# Designing a minibinder against aromatic-ring-hydroxylating dioxygenase subunit beta

The target is aromatic-ring-hydroxylating dioxygenase subunit beta, from Acidimicrobiia.

Target sequence: MDAPAASVLDDRLYQRLVELAAPDGAERGPGRPDLRPAVEQALHHEARLLDERLYRAWLDRFTQDCVYWIPLDPTADPRTRVSYLLDDRRRMEDRIGLLETGWAHAQEPPSRTCRIVSNVEAWPLGDGDTLARCSTVVWEYRKDRLTPFASRNDYVLASLGENWSVRFKIVRLVDSRSDVRKFSFVL

Starting binder sequence: SEEDEDEIISEEDMEAALNFVFLWFGLDFFKIVYKKPDKLTRRELYKLMKEWGATDEQIEVMKRLLE

All structures and outcomes here are computed predictions, not measurements, and real binding may differ.

## The edge of the site at target Arg81

Q: The starting binder is the first reference, the best design so far, on which each new one is built. Its Glu57, in helix 5, lies against target Arg81 and Val82 and forms a salt bridge with the arginine. What does E57M do?

A: The design is predicted to bind worse, so Glu57 stays. Met57 rests on the same residues but has no charge to pair with Arg81, which probably accounts for the loss.

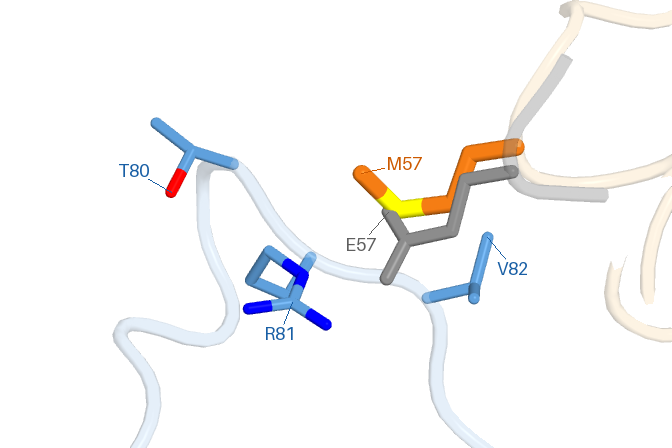
E57M beside target Thr80, Arg81 and Val82, with the old side chain gray, the new one orange and target residues blue. In every panel, a dashed line is a polar contact in that particular model; the text goes by what most predictions agree on, which may be fewer bonds.

Q: How does E57W, which offers a large aromatic ring to the same target residues, compare with the reference?

A: It too is disfavored by the calculation and is dropped. Trp57 cannot be placed reliably, though both substitutions fit a preference for negative charge beside Arg81.

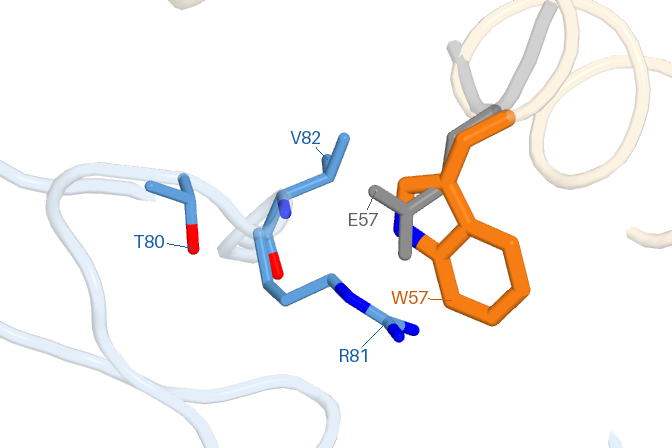
E57W beside target Thr80, Arg81 and Val82.

## Binder helix 2 and its surroundings

Q: Binder Glu11 only grazes target Ala106, while Phe22 lies on Asp94, Arg95 and Leu98 of a target helix and hydrogen-bonds through its backbone to Arg91. What follows from E11I/F22E?

A: The modelled interface deteriorates sharply, and the reference stands. Neither new residue has a dependable position. Replacing a well-packed ring with a charge near Asp94 is the likelier cause, but the substitutions are not tested separately.

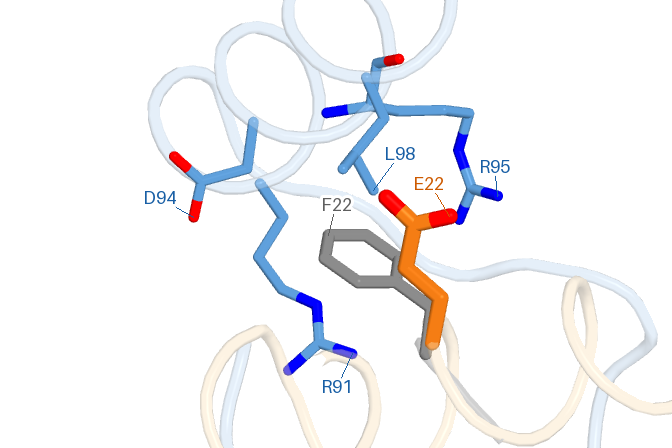
F22E, laid onto the reference's pose, with target Arg91, Asp94, Arg95 and Leu98.

Q: What about E11D, which shortens the binder side chain near target Ala106 but keeps its charge?

A: Predicted binding is about the same, and Glu11 remains. Asp11 brushes target Gln107, while binder Leu27 loses touch with target Leu98. Position 11 seems too peripheral for this small change to matter.

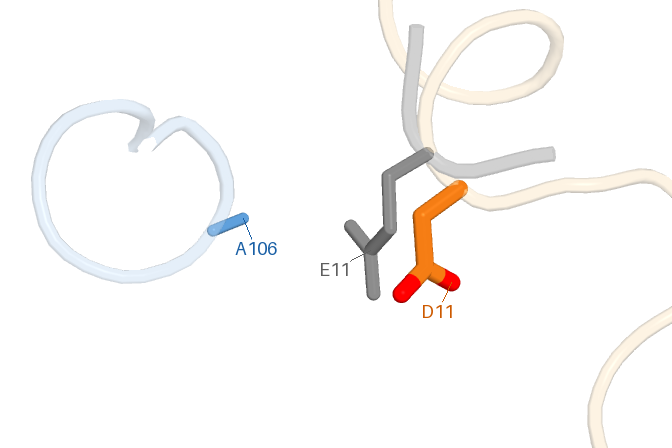
E11D near target Ala106.

Q: Binder Trp24 leans on target Val82, and Pro37, in a binder loop, has no lasting target contact. How does W24Q/P37R fare?

A: The calculation favors this design, which becomes the reference. Gln24 hydrogen-bonds to the backbone of target Ser83 and Tyr84, whereas Arg37 finds no steady partner. Binder Tyr34 gains contact with target Ala106, and binder Phe20 loses its packing on target Tyr84 and Val180. An amide suits exposed backbone, making Gln24 a plausible source of the gain, though Arg37 may contribute.

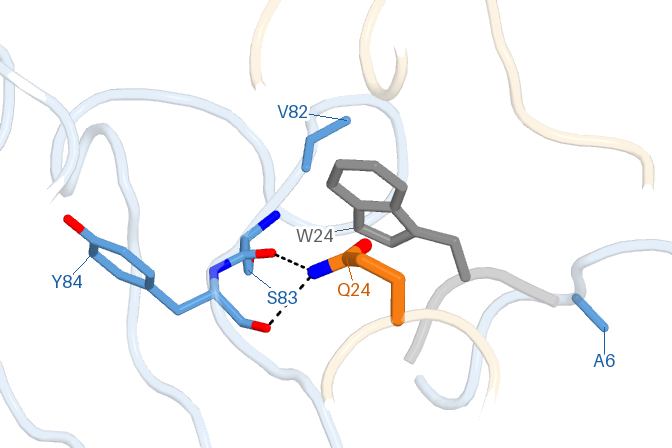
W24Q with target Ala6, Val82, Ser83 and Tyr84.

Q: Binder Gly26, in the loop after helix 2, makes no regular target contact, and Leu65 in helix 5 sits against target Val180 and Lys182. What is the effect of G26Y/L65S?

A: The design is predicted to bind much worse and is set aside. Tyr26 reaches target Asp2, and Ser65 keeps only Val180. The salt bridge from binder Asp13 to Lys182 disappears, as does the packing of binder Val61 on target Leu72. Serine may remove useful nonpolar bulk, tyrosine may strain a turn suited to glycine, or both.

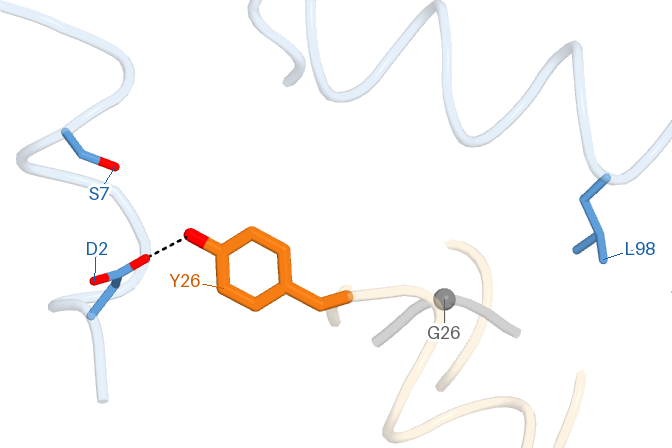
G26Y with target Asp2, Ser7 and Leu98.

Q: Binder Leu23 touches target Leu85 and hydrogen-bonds through its backbone to Arg95, while binder Phe30 rests on target Trp103. What happens with L23R/F30E?

A: The pair is strongly disfavored by the calculation, so neither is kept. Arg23 bonds to the backbone of target Tyr84 and meets Phe183, but Glu30 holds no stable contact. The binder shifts: its Asp13 trades target Lys182 for Arg181, and its Gln24 loses the bond to Tyr84. A long positive side chain may fit poorly near Arg95, and losing the Phe30 ring may add to the cost.

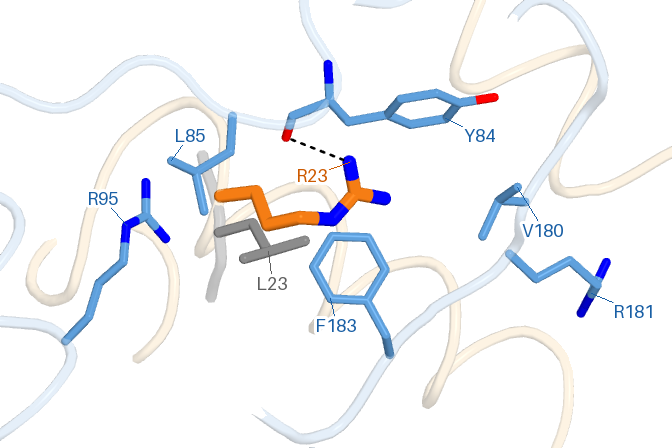
L23R among target Tyr84, Leu85, Arg95, Val180, Arg181 and Phe183.

Q: In the reference, binder Gln24 bonds to the backbone of target Ser83 and Tyr84, and Trp52 in binder helix 4 touches target Met1. Where does Q24L/W52K lead?

A: The modelled interface deteriorates, leaving the reference unchanged. Leu24 only skims target Pro4 and Arg91, and Lys52 scarcely reaches target Met1 and Asp2. Leucine's side chain cannot hydrogen-bond, which fits a polar preference at position 24, although removing Trp52 could also matter.

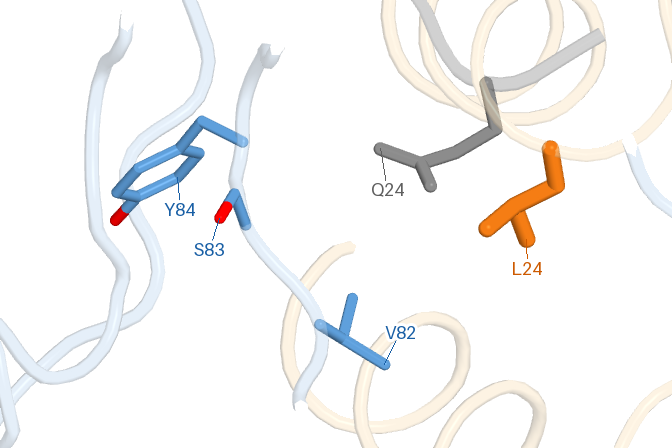
Q24L beside target Val82, Ser83 and Tyr84.

## Binder helices 3 and 5

Q: Asp28, in binder helix 3, makes only glancing contact with target Met1. What does D28A do?

A: The calculation is essentially indifferent, and Asp28 is retained. Ala28 has no persistent target contact, suggesting that this position adds little to the interface.

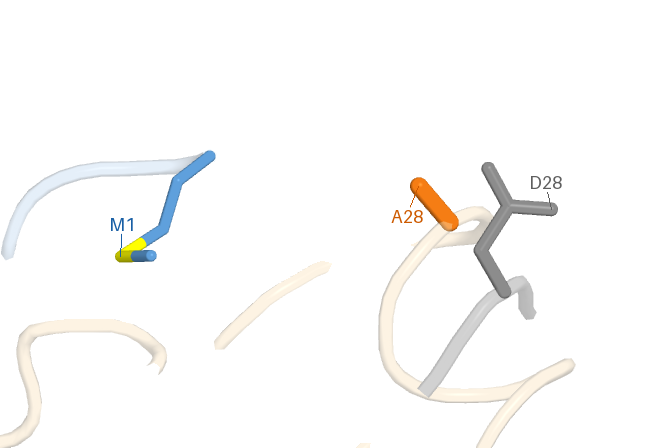
D28A near target Met1.

Q: Binder Phe30 lies against target Trp103. How does the smaller, more polar ring of F30H compare?

A: It is predicted to bind about equally well, so Phe30 stays. His30 settles on target Leu98, while binder Tyr34 and Trp52 lose their respective contacts with target Ala106 and Met1. Either ring can apparently find a surface to cover here.

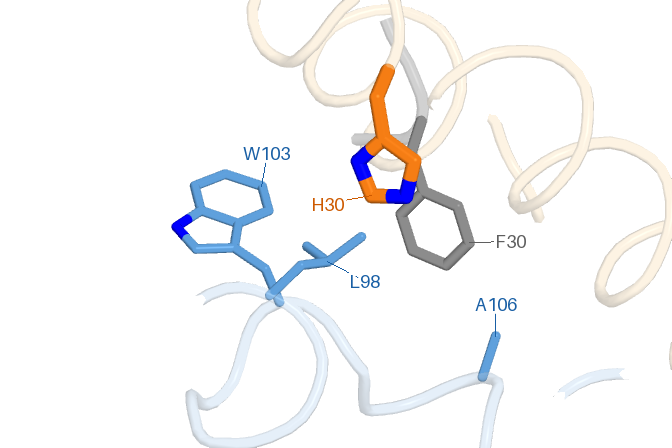
F30H with target Leu98, Trp103 and Ala106.

Q: Gln58, in binder helix 5, just reaches target Val82. What comes of Q58H?

A: The modelled interface improves, and this design becomes the reference. His58 sits more fully against Val82, probably because a flat, rigid ring offers the valine a better packing surface than flexible glutamine does.

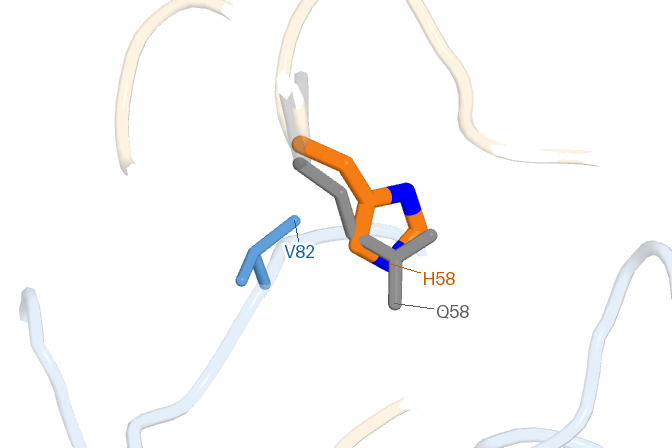
Q58H beside target Val82.

## The center of the site around target Arg95

Q: Binder Leu23 now lies against target Leu85 and Arg95, with its backbone hydrogen-bonded to Arg91. What happens when L23N puts a polar side chain of similar size there?

A: The design is predicted to bind much better and takes over as the reference. Asn23 keeps the Leu85 contact and the Arg91 bond, and adds hydrogen bonds to target Arg95 and the Tyr84 backbone. Binder Phe22 gains packing on Arg91, and binder Leu27 on target Leu98. The short, neutral amide likely satisfies polar groups that leucine merely covers.

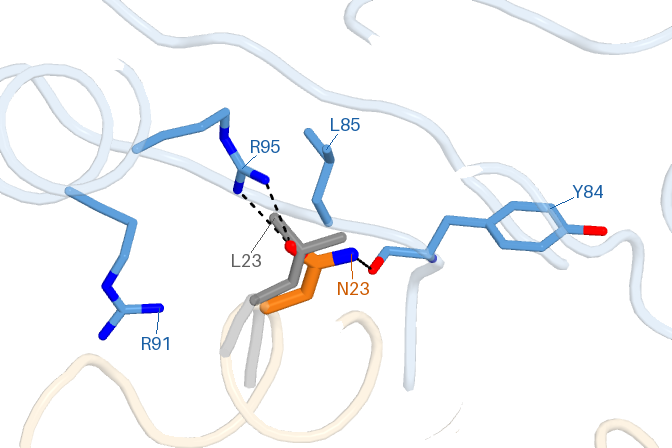
L23N among target Tyr84, Leu85, Arg91 and Arg95.

Q: Binder Phe22 now spans target Arg91, Asp94, Arg95 and Leu98. How does F22H fare?

A: The calculation disfavors it, and Phe22 stays. His22 holds on to Arg95 and Leu98 but no longer packs against Arg91 or Asp94. Unlike position 30, this site seems to need the larger, nonpolar ring, which can cover the hydrocarbon parts of charged side chains.

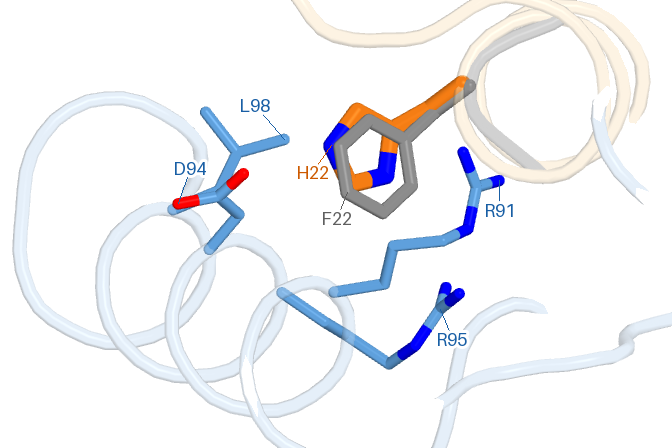
F22H against target Arg91, Asp94, Arg95 and Leu98.

Q: Binder Phe20 touches target Val82, and Phe22 covers that same stretch of target helix. What results from F20K/F22E?

A: Predicted binding is far worse, and the pair is discarded. Glu22 forms a salt bridge with target Arg95 but gives up packing on Arg91 and Asp94, while Lys20 only brushes target Tyr84, Val180 and Arg181. Binder Asn23 loses its bond to Tyr84, and binder Asp13 its bridge to target Lys182. The new charge pair apparently cannot offset these losses, though neither substitution is isolated.

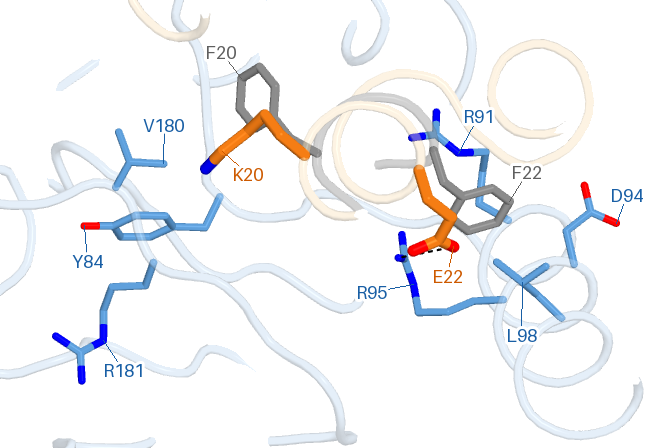
F20K/F22E with target Tyr84, Arg91, Asp94, Arg95, Leu98, Val180 and Arg181.

## The binder's loop at position 37 and the end of helix 5

Q: Binder Arg37 has no steady partner on the target, and Arg64 rests on target Val180. What does R37Y/R64L do?

A: The modelled interface is about as good as before, and the reference is kept. Tyr37 reaches target His105, and Leu64 preserves the Val180 contact. The contacts alone do not explain why the added packing brings no gain.

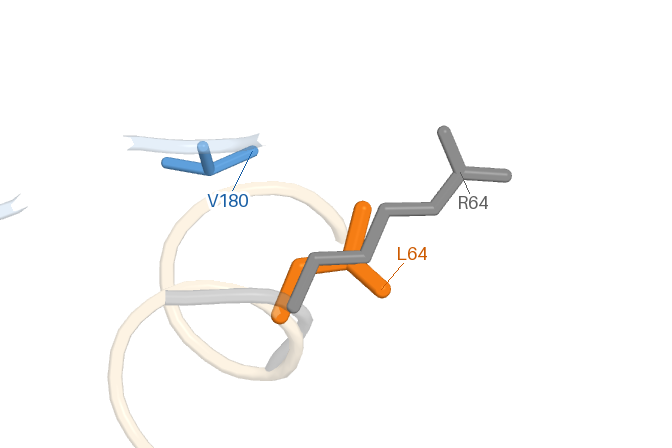
R64L beside target Val180.

## The interface as a whole

The best design overall carries L23N/W24Q/P37R/Q58H and is predicted to bind far better than the start.

Final binder sequence: SEEDEDEIISEEDMEAALNFVFNQFGLDFFKIVYKKRDKLTRRELYKLMKEWGATDEHIEVMKRLLE

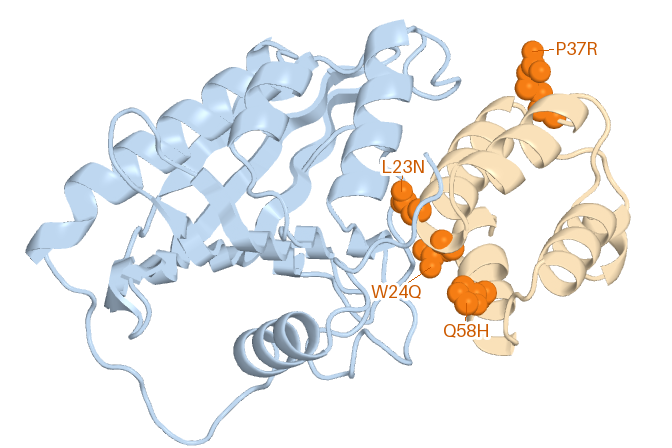
The final complex, with the target pale blue, the binder pale orange and side chains that differ from the start as orange spheres.

The predictions favor a binder whose helix 2 combines aromatic packing with neutral hydrogen bonding. Phenylalanine at position 22 covers the target helix from Arg91 to Leu98. Asparagine at 23, the clearest single gain, bonds to target Arg95 and the Tyr84 backbone. Glutamine at 24 appears to suit the backbone of target Ser83 and Tyr84, though that evidence comes from paired substitutions.

In binder helix 5, the calculation favors glutamate at 57 beside target Arg81 and histidine at 58 on target Val82. The best design also keeps Phe20 on Val82, and Asp13 and Leu65 at target Lys182. Binder position 30 accepts phenylalanine or histidine, and E11D, D28A and R37Y/R64L make little predicted difference.

The predictions argue against removing the charge at 57 or making the ring at 22 smaller and more polar. They also disfavor the paired substitutions that put charges at 20, 22, 23 or 30, leucine at 24 with lysine at 52, or tyrosine at 26 with serine at 65.